# A minibinder against a Klebsiella pneumoniae magnesium transporter

## The starting design and its site

The starting design is a 64-residue minibinder with four helices. Its target is a magnesium transporter from Klebsiella pneumoniae, of which the sequence here may be a single domain. Every structure and binding effect described is computed, and none has been measured.

Target sequence: SVVAAAQLKQLNEFARKLAHSSRRDKWVEKLFKLTEQEIHFVLQQLTGEQLAELILLLSPPRAGHLLYVMDSNALNLGLAYANPRVVEKALRSLNEDELHGVFNMMNPINAERYRERLRWGE

Starting binder sequence: VSLDEILQRPYSSAEEFMRAVVEELVRQGLISPDDAEFSGYSPSDDDDDDELVFDAWLLYRRLQ

Computed backbone of the complex, before any changes:
């Protein structure tokens, strides 16, 4: 329908801004105005390097929230490229239940890396 | 007509809302008529115009 087409157009344009805009720091904050389904749709269009850049651009609490709401594919792709110290700060902003959620979605390589860094789940 | 007034009105569809907001932004000179075409897909380097349109869409969703 016209409404669905308009919604997809806006989300596709947003994904292009997250990927290519010289002002991605401004655009990335708008992710938190979207539903989880919309976030998943937008992030699936980005490369791992682009996802890692978004994590870097956000404050640790917001980066932690992003890691928590990402689907498994985007999470693991972004973590493969992200600076481990930036990710660690983001993960430390999450409560125990949120950390369980994020770790359950990590592949074994990422899960081992960050479990060791955080000394989590001992 | 002000943008605030347009944003507060009830609308029957997302298209009506987006059209009303975009037309007012063009009238105020904040975006160009070419960027105002709702069905247009031309890439633009004008982040400010793109941001205004995107923010209008976000506002519409919250008013549903």
């Amino acid at each position: 329908s016209v409404v669905a087409a308009a919604q997809l157009k806006q989300l596709n344009e947003f994904a292009r801004k997250l990927a290519h805009s010289s002002r991605r720091d401004k655009w990335v904050e708008k992710l938190f105005k979207l539903t989880e389904q919309e976030i998943h749709f937008v992030l699936q269009q980005l490369t791992g390097e682009q996802l890692a850049e978004l994590i870097l651009l956000l404050s640790p609490p917001r980066a932690g929230h992003l890691l928590y709401v990402m689907d498994s594919n985007a999470l693991n792709l972004g973590l493969a490229y992200a600076n481990p110290r930036v990710v660690e700060k983001a993960l430390r902003s999450l409560n125990e239940d949120e950390l369980h959620g994020v770790f359950n979605m990590m592949n074994p390589i990422n899960a081992e890396r960050y479990r060791e860094r955080l000394r989590w789940g001992e | 007509v002000s943008l605030d007034e347009i944003l507060q009105r009830p609308y029957s569809s997302a298209e009506e809302f987006m059209r009303a907001v975009v037309e007012e932004l063009v009238r105020q000179g904040l975006i160009s008529p070419d960027d105002a075409e709702f069905s247009g897909y031309s890439p633009s380097d004008d982040d400010d115009d793109d941001e205004l349109v995107f923010d209008a869409w976000l506002l519409y969703r919250r008013l549903q």

The binder lays its fourth helix against a largely helical, lysine-rich surface. Near the start of that helix, Asp47 and Asp50 form salt bridges with target Lys17 and lie against target Trp27, and Asp47 also hydrogen bonds to target Ser21 and Trp27. Binder Asp48 pairs with target Lys26, Glu51 with Lys26 and Lys30, and Asp55 with Lys30.

Further along, binder Phe54 rests among target Gln10, Phe14, Trp27 and Lys30, while binder Trp57 meets target Gln7, Gln10, Leu11 and Leu34. Binder Leu58 leans on target Lys33, Arg61 pairs with target Glu38, and Arg62 sits near the like charge of target Lys33.

Each variant is built on the baseline, the best design at that point, and compared with it. Replacements are always in the binder.

## The contact face of helix 4

The first variant combines Glu15 to Asp, Glu51 to Ile and Phe54 to Tyr, and the computed effect on binding is negative. No reliable pose emerges, so only the old contacts can guide an explanation. Glu15 has no steady partner, but Ile51 cannot keep the salt bridges to target Lys26 and Lys30, and Tyr54 brings a hydroxyl to a largely nonpolar site. Either could contribute.

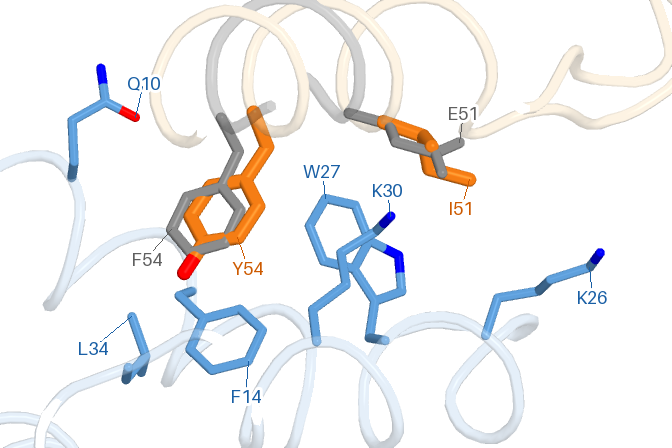
Phe54 to Tyr and Glu51 to Ile near target Phe14, Lys26, Trp27 and Lys30, with old side chains gray, new ones orange and target residues blue. The close-ups each come from a single predicted structure, whose polar contacts are dashed; the text follows the consensus of the predictions, so the two can differ.

The variant with Asp47 to Leu, Val53 to Ala and Trp57 to Ser should bind less tightly than the baseline, and its placement is uncertain. Leucine cannot reproduce the bonds from Asp47 to target Lys17, Ser21 and Trp27, and serine offers little of tryptophan's surface. Val53 only grazes target Gln10, making it the least likely cause.

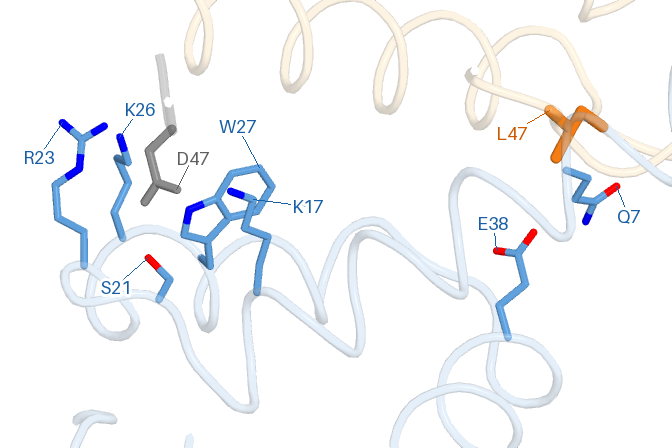
Asp47 to Leu, overlaid on the earlier design's pose, near target Lys17, Ser21 and Trp27.

In the model, Trp57 to Lys alone leaves the binder less sticky, with no well-defined pose. The tryptophan ring covers target Leu11 and Leu34 and the neighboring glutamines. A thin, charged chain is probably a poor substitute for that broad surface, even with target Glu38 nearby.

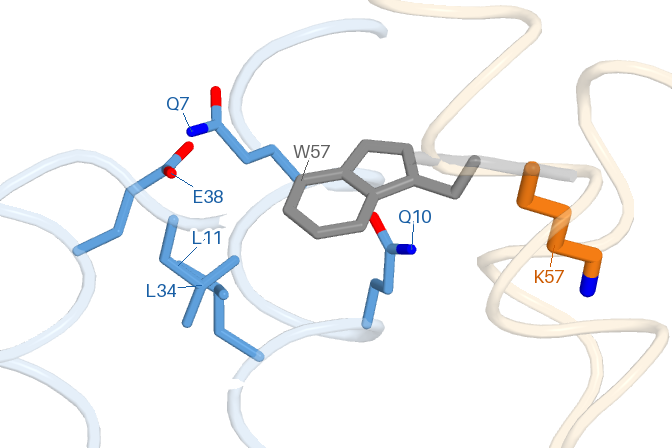
Trp57 to Lys among target Gln7, Gln10, Leu11, Leu34 and Glu38.

For the binder carrying Tyr41 to Phe, Asp48 to Ser and Asp49 to Ile, predicted association is on par with the baseline. Positions 41 and 49 make no steady contact before or after. Ser48 gives up the salt bridge to target Lys26 and only brushes Arg23. The pose shifts, and binder Glu51 trades its bridges with target Lys26 and Lys30 for one with Arg23. These charge pairings appear somewhat interchangeable, and the starting design remains the baseline.

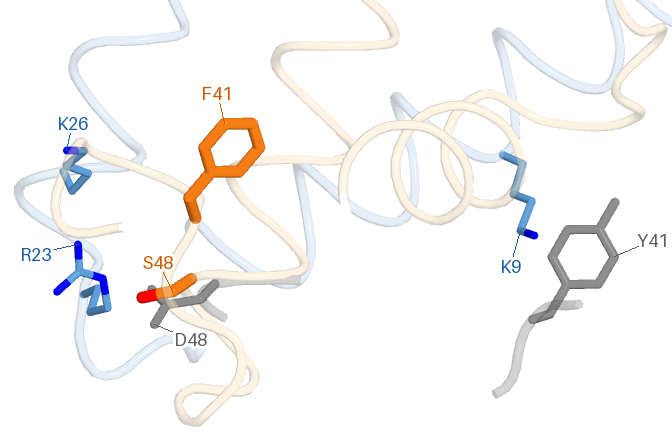
Asp48 to Ser and Tyr41 to Phe, with target Lys9, Arg23 and Lys26.

Together, Tyr41 to Val, Asp50 to Glu, Leu58 to Phe and Arg62 to Ala are computed to be negative for binding. The complex is not modelled with confidence. Removing Arg62 should relieve repulsion from target Lys33, but any benefit is outweighed. The longer acid at 50 may fit less well against target Lys17 and Trp27, or the ring at 58 may crowd target Lys33.

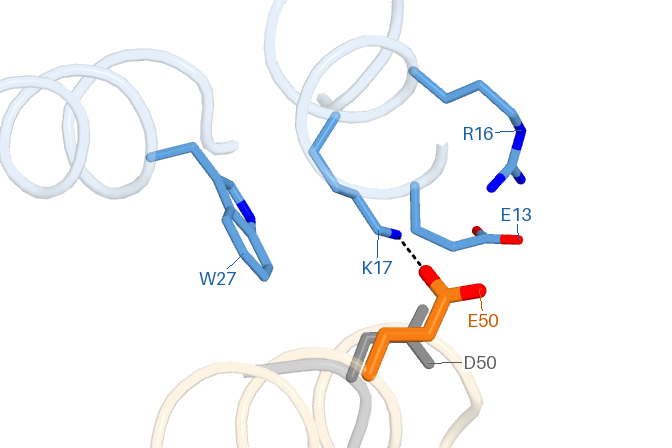
Asp50 to Glu beside target Glu13, Arg16, Lys17 and Trp27.

The Glu51 to Gly variant should hold the target less tightly, and it yields no dependable pose. Besides its salt bridges, Glu51 lies along target Lys26, Trp27 and Lys30. Glycine removes both charge and packing surface and tends to loosen helices, so this replacement cannot show which loss matters most.

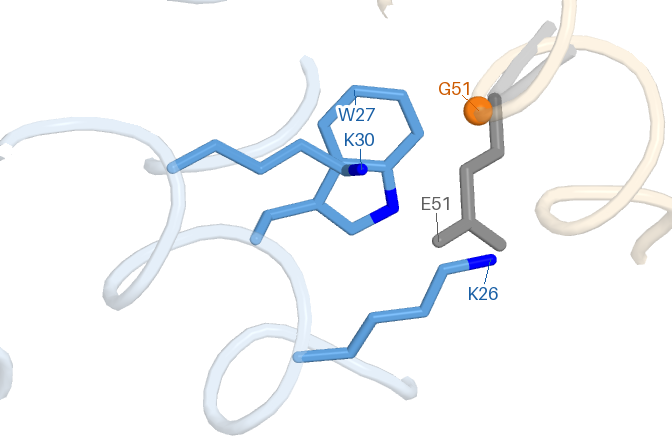
Glu51 to Gly next to target Lys26, Trp27 and Lys30.

The combination of Glu15 to Ala, Asp47 to Glu, Asp49 to Gln and Glu51 to Met is modelled to make the binder stickier. Glu47 keeps the salt bridge to target Lys17 and the hydrogen bonds to Ser21 and Trp27, and now reaches Arg23. Met51 has no charge but nestles against target Arg23, Lys26, Trp27 and Lys30, plausibly because lysine and arginine have long hydrocarbon stems that suit a flexible nonpolar partner. Binder Asp48 loses its bridge to target Lys26, and positions 15 and 49 stay out of contact. No single replacement can be credited, and all four enter the baseline.

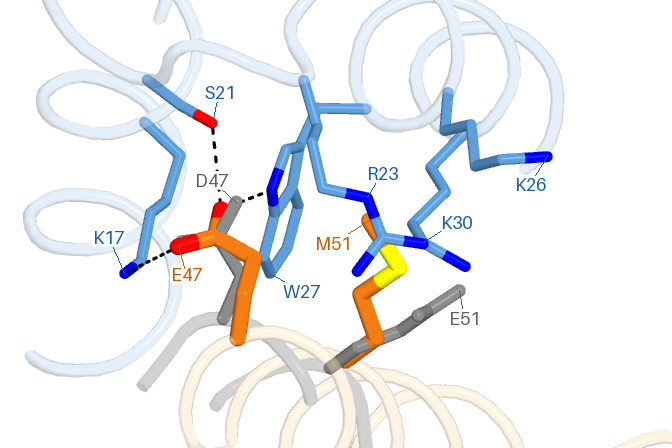
Asp47 to Glu and Glu51 to Met, with target Lys17, Ser21, Arg23, Lys26, Trp27 and Lys30.

## Helix 4 and its flanking positions

With Asp45 to Ser, Glu47 to Ser and Arg61 to Thr, predicted association is disfavored relative to the new baseline, and the docking is uncertain. Asp45 is a loop residue without a steady partner. The other replacements remove charges that pair with target Lys17 and Glu38 at opposite ends of the helix, which probably weakens its anchoring.

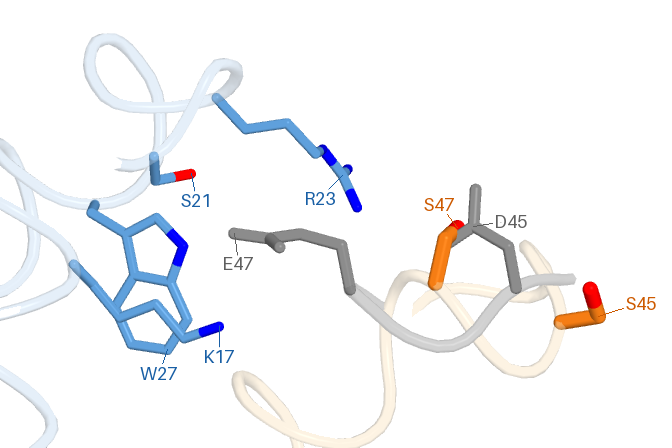
Glu47 to Ser and Asp45 to Ser near target Lys17, Ser21, Arg23 and Trp27.

Computing Val22 to Ile, Met51 to Glu and Ala56 to Pro gives a strongly negative result for binding, with no trustworthy pose. Neither Val22 nor Ala56 holds the target, but a proline in mid-helix lacks a backbone hydrogen bond donor and may distort the segment bearing Phe54 and Trp57. The return to Glu51 also undoes the methionine's packing, although glutamate is compatible with the starting pose.

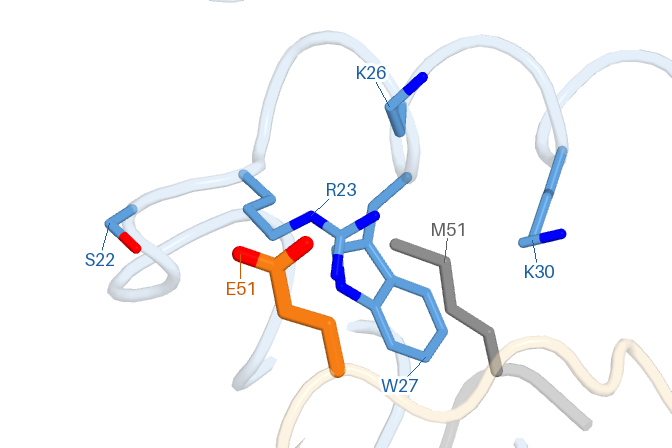
Met51 to Glu, overlaid on the earlier design's pose, near target Arg23, Lys26, Trp27 and Lys30.

The variant with Asp50 to Ile, Met51 to Leu, Trp57 to Tyr and Arg61 to Tyr should bind far less tightly. No clear binding mode is found. It forfeits the charges that pair with target Lys17 and Glu38 while reshaping two packing residues, so the cost cannot be assigned to one position.

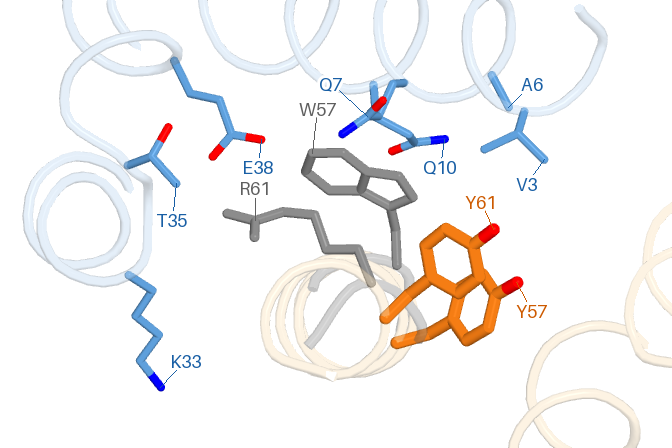
Trp57 to Tyr and Arg61 to Tyr, overlaid on the earlier design's pose, near target Gln7, Gln10, Lys33 and Glu38.

In the prediction, Phe38 to Gln, Met51 to Trp and Tyr60 to Ile render the binder less sticky and leave its position unresolved. A rigid tryptophan may not fit where methionine threads between target Lys26, Trp27 and Lys30. Binder Phe38 and Tyr60 have no steady target contact, though replacing them could disturb the fold.

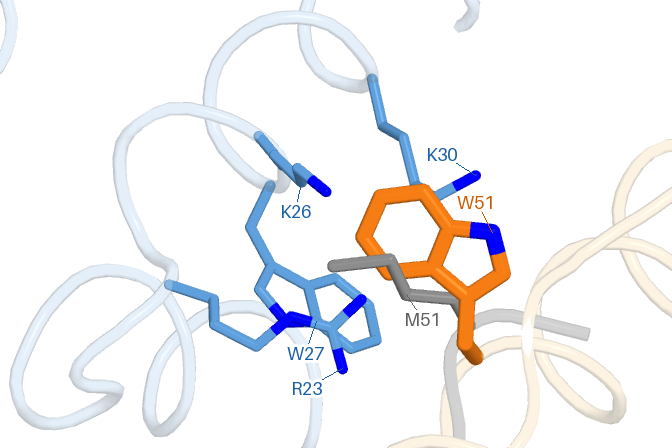
Met51 to Trp beside target Arg23, Lys26, Trp27 and Lys30.

For the binder carrying only Leu58 to Phe, computed association is disfavored, again without a reliable pose. Leucine rests against target Lys33, and the larger, flat ring presumably fits there less well. This replacement may therefore have contributed to the predicted loss in the earlier variant that contained it.

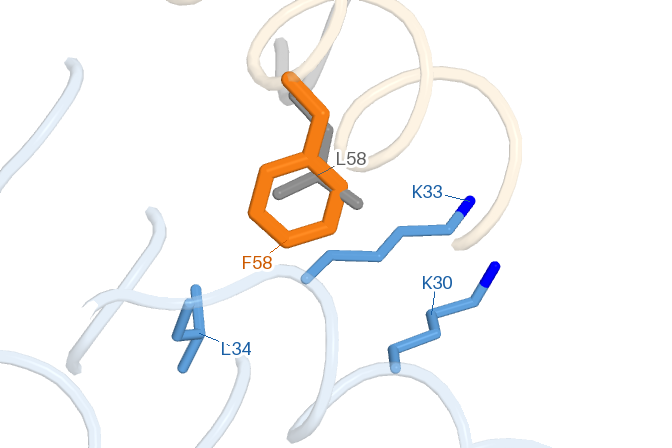
Leu58 to Phe near target Lys30, Lys33 and Leu34.

## The target's N-terminal helix and the adjoining surface

The computed effect of Tyr11 to Gly, Asp46 to Pro and Leu52 to Phe is positive for binding. None of the old residues has a steady target contact, and of the new ones only Gly11 comes close, skimming target Val2. Elsewhere, binder Ala14 gains contact with target Ala6 and binder Phe17 with target Val2 and Val3, while Met51 loses target Arg23. The effect may be indirect, since glycine frees a loop and proline is often comfortable at the start of a helix, where position 46 lies. All three replacements are carried forward.

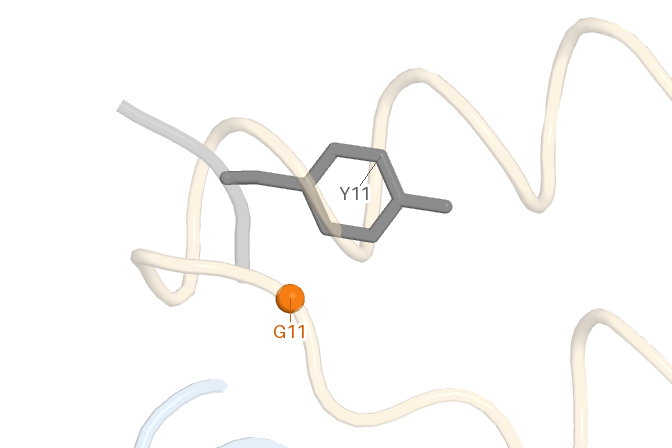
Tyr11 to Gly, with the earlier binder overlaid on the variant's pose and no target residue near enough to draw.

The variant with Ala14 to Gly, Phe54 to Ala and Trp57 to Tyr should bind less tightly than this baseline. Gly14 loses target Ala5 and Ala6, and binder Phe17 also leaves that helix. Ala54 still meets target Phe14 and Trp27 but no longer reaches Gln10 or Lys30. Tyr57 hydrogen bonds to target Gln7 and Glu38 but gives up Leu11. Binder Leu58 gains target Lys30 and Leu34, and Met51 regains target Arg23, yet the new contacts apparently do not repay the lost nonpolar surface.

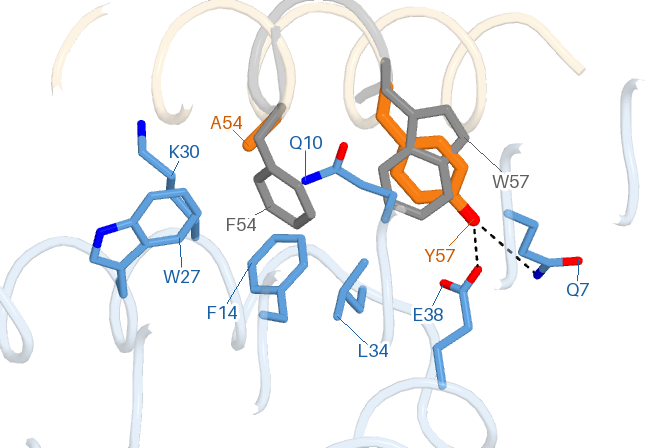
Trp57 to Tyr and Phe54 to Ala, with target Gln7, Gln10, Phe14, Trp27, Lys30 and Glu38.

Gln8 to Val, Pro43 to Met and Leu59 to Lys together are predicted to make the binder stickier. None of these positions holds the target before or after. Binder Tyr41 gains a hydrogen bond to target Lys30, while Ala14 loses target Ala6 and Phe17 loses target Val2 and Val3. These contacts do not clearly explain the gain. The variant becomes the baseline.

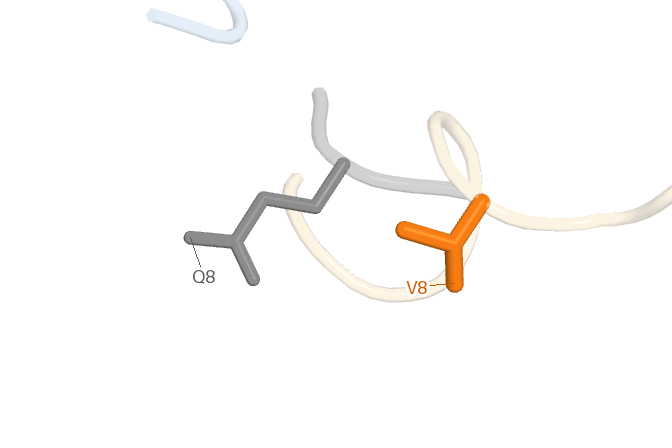
Gln8 to Val, with the earlier binder overlaid on the variant's pose and no target residue near enough to draw.

With Met51 to His alone, modelled association is strongly disfavored, and the binder has no settled placement. Methionine spans target Arg23, Lys26, Trp27 and Lys30. A shorter, rigid, polar ring probably cannot follow that surface, and it offers no negative charge in exchange.

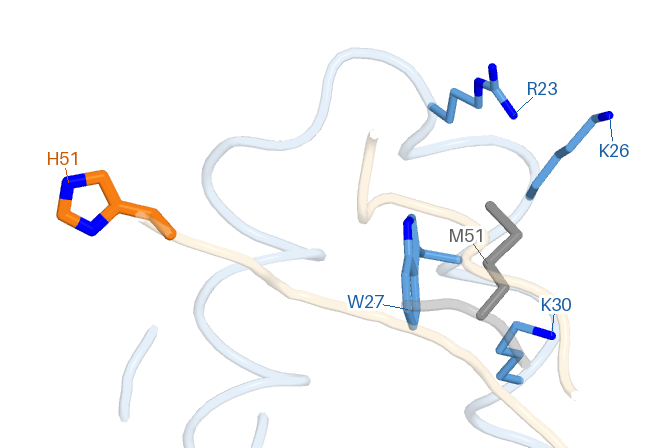
Met51 to His, overlaid on the earlier design's pose, near target Arg23, Lys26, Trp27 and Lys30.

The single replacement Phe17 to Thr is computed to be positive for binding. Phe17, in the binder's second helix, lies against target Ala6 and Lys9, whereas threonine makes no steady contact. Binder Arg9 gains a backbone hydrogen bond with target Lys9, binder Arg61 bonds to the backbone of target Lys33, and the bond from Tyr41 to target Lys30 disappears. Removing the ring may let the binder's first helix and the following loop settle against the target. Thr17 joins the baseline.

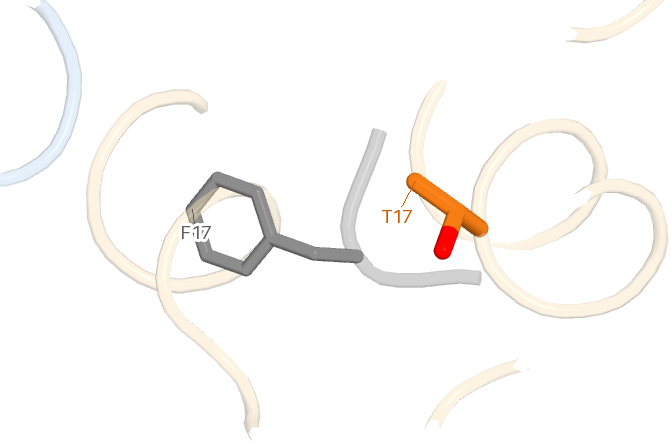
Phe17 to Thr, with the earlier binder overlaid on the variant's pose and no target residue near enough to draw.

## Helices 1 and 4 together

The variant with Leu7 to Gln, Val8 to Tyr and Met51 to Asn should bind far less tightly. In the baseline, the binder's first helix now touches the target, with Leu7 against target Gln10 and Val8 against target Ala5 and Ala6. Gln7 keeps the backbone hydrogen bond to target Lys9 but loses Gln10, and Tyr8 exchanges target Ala6 for Val2. Binder Asp4 loses target Val2, and Arg9 loses its backbone bond to target Lys9. Asn51 touches target Trp27 and hydrogen bonds to Lys30 but no longer lies along either lysine. Poorer packing on both helices probably contributes.

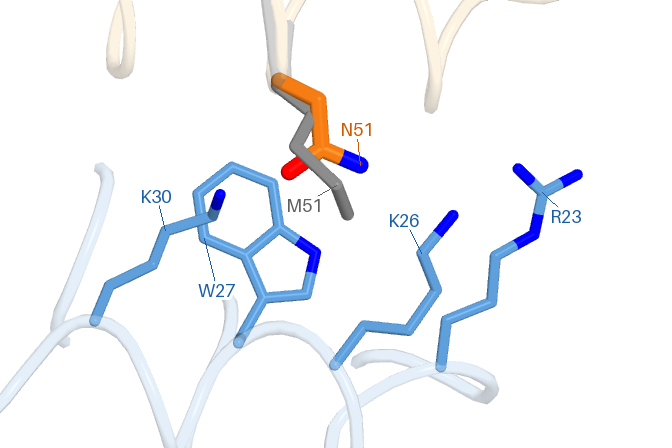
Met51 to Asn with target Arg23, Lys26, Trp27 and Lys30.

In the model, Leu7 to Gln, Asp55 to Pro, Leu58 to Ile and Arg61 to Val make the binder much less sticky, and no convincing pose results. Pro55 removes the charge facing target Lys30 and may kink the helix, while Val61 cannot reproduce arginine's bonds to target Glu38 and the Lys33 backbone. Packing against target Gln10 and Lys33 may also suffer from the changes at 7 and 58.

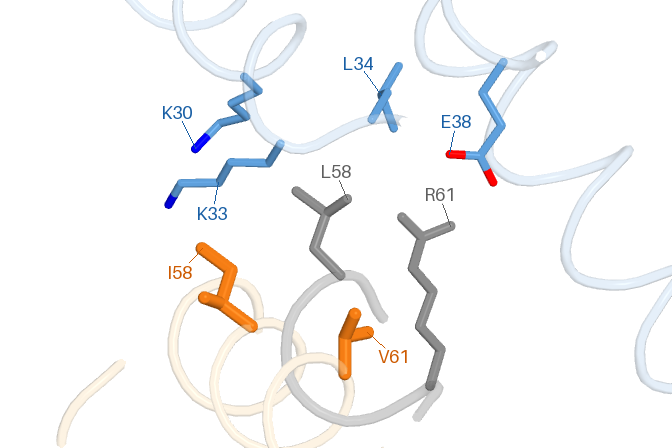
Leu58 to Ile and Arg61 to Val, overlaid on the earlier design's pose, near target Lys30, Lys33, Leu34 and Glu38.

## The final interface

The best design overall is the baseline established by Phe17 to Thr. It also carries Val8, Gly11, Ala15, Met43, Pro46, Glu47, Gln49, Met51, Phe52 and Lys59. It is predicted to bind far better than the starting design, and its interface is modelled with confidence.

Final binder sequence: VSLDEILVRPGSSAAETMRAVVEELVRQGLISPDDAEFSGYSMSDPEDQDMFVFDAWLKYRRLQ

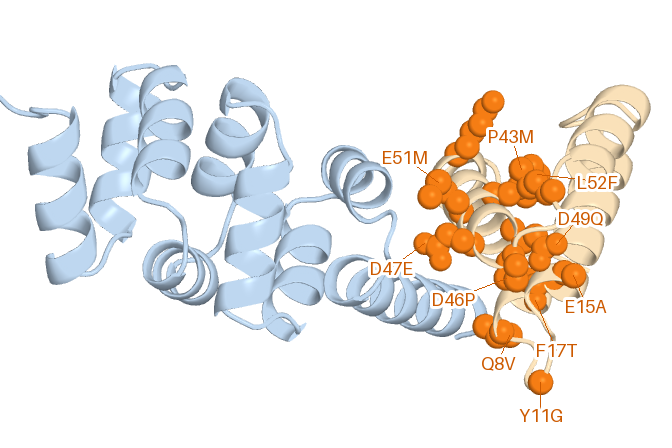
The whole final complex, with the target pale blue, the binder pale orange and side chains that differ from the start shown as orange spheres.

The predictions favor a helix with a nonpolar center and complementary charges around it. At the center, binder Phe54 covers target Phe14 and Trp27, Trp57 covers target Gln7, Gln10 and Leu11, and Leu58 meets target Lys33. Position 51 appears to need a long, flexible, unbranched side chain along target Lys26, Trp27 and Lys30, with methionine in the best design. Acids at binder positions 47 and 50 face target Lys17, Asp55 faces target Lys30, and Arg61 pairs with target Glu38. Binder Asp48 ends up paired with target Arg23 but seems more dispensable.

A second patch joins binder Asp4, Glu5, Leu7 and Val8 to the target's N-terminal helix between Val2 and Gln10, supported by backbone hydrogen bonds from binder Leu7 and Arg9 to target Lys9. The predictions favor threonine over phenylalanine at binder position 17, and they support keeping aliphatic residues at 7 and 8, though those are changed only in combinations.

The clearest things to avoid, because each is predicted to weaken binding on its own, are glycine or histidine at 51, lysine at 57 and phenylalanine at 58. Combined variants also argue against proline in the middle of helix 4, shrinking its aromatic residues, and removing the charges at 47, 50 and 61.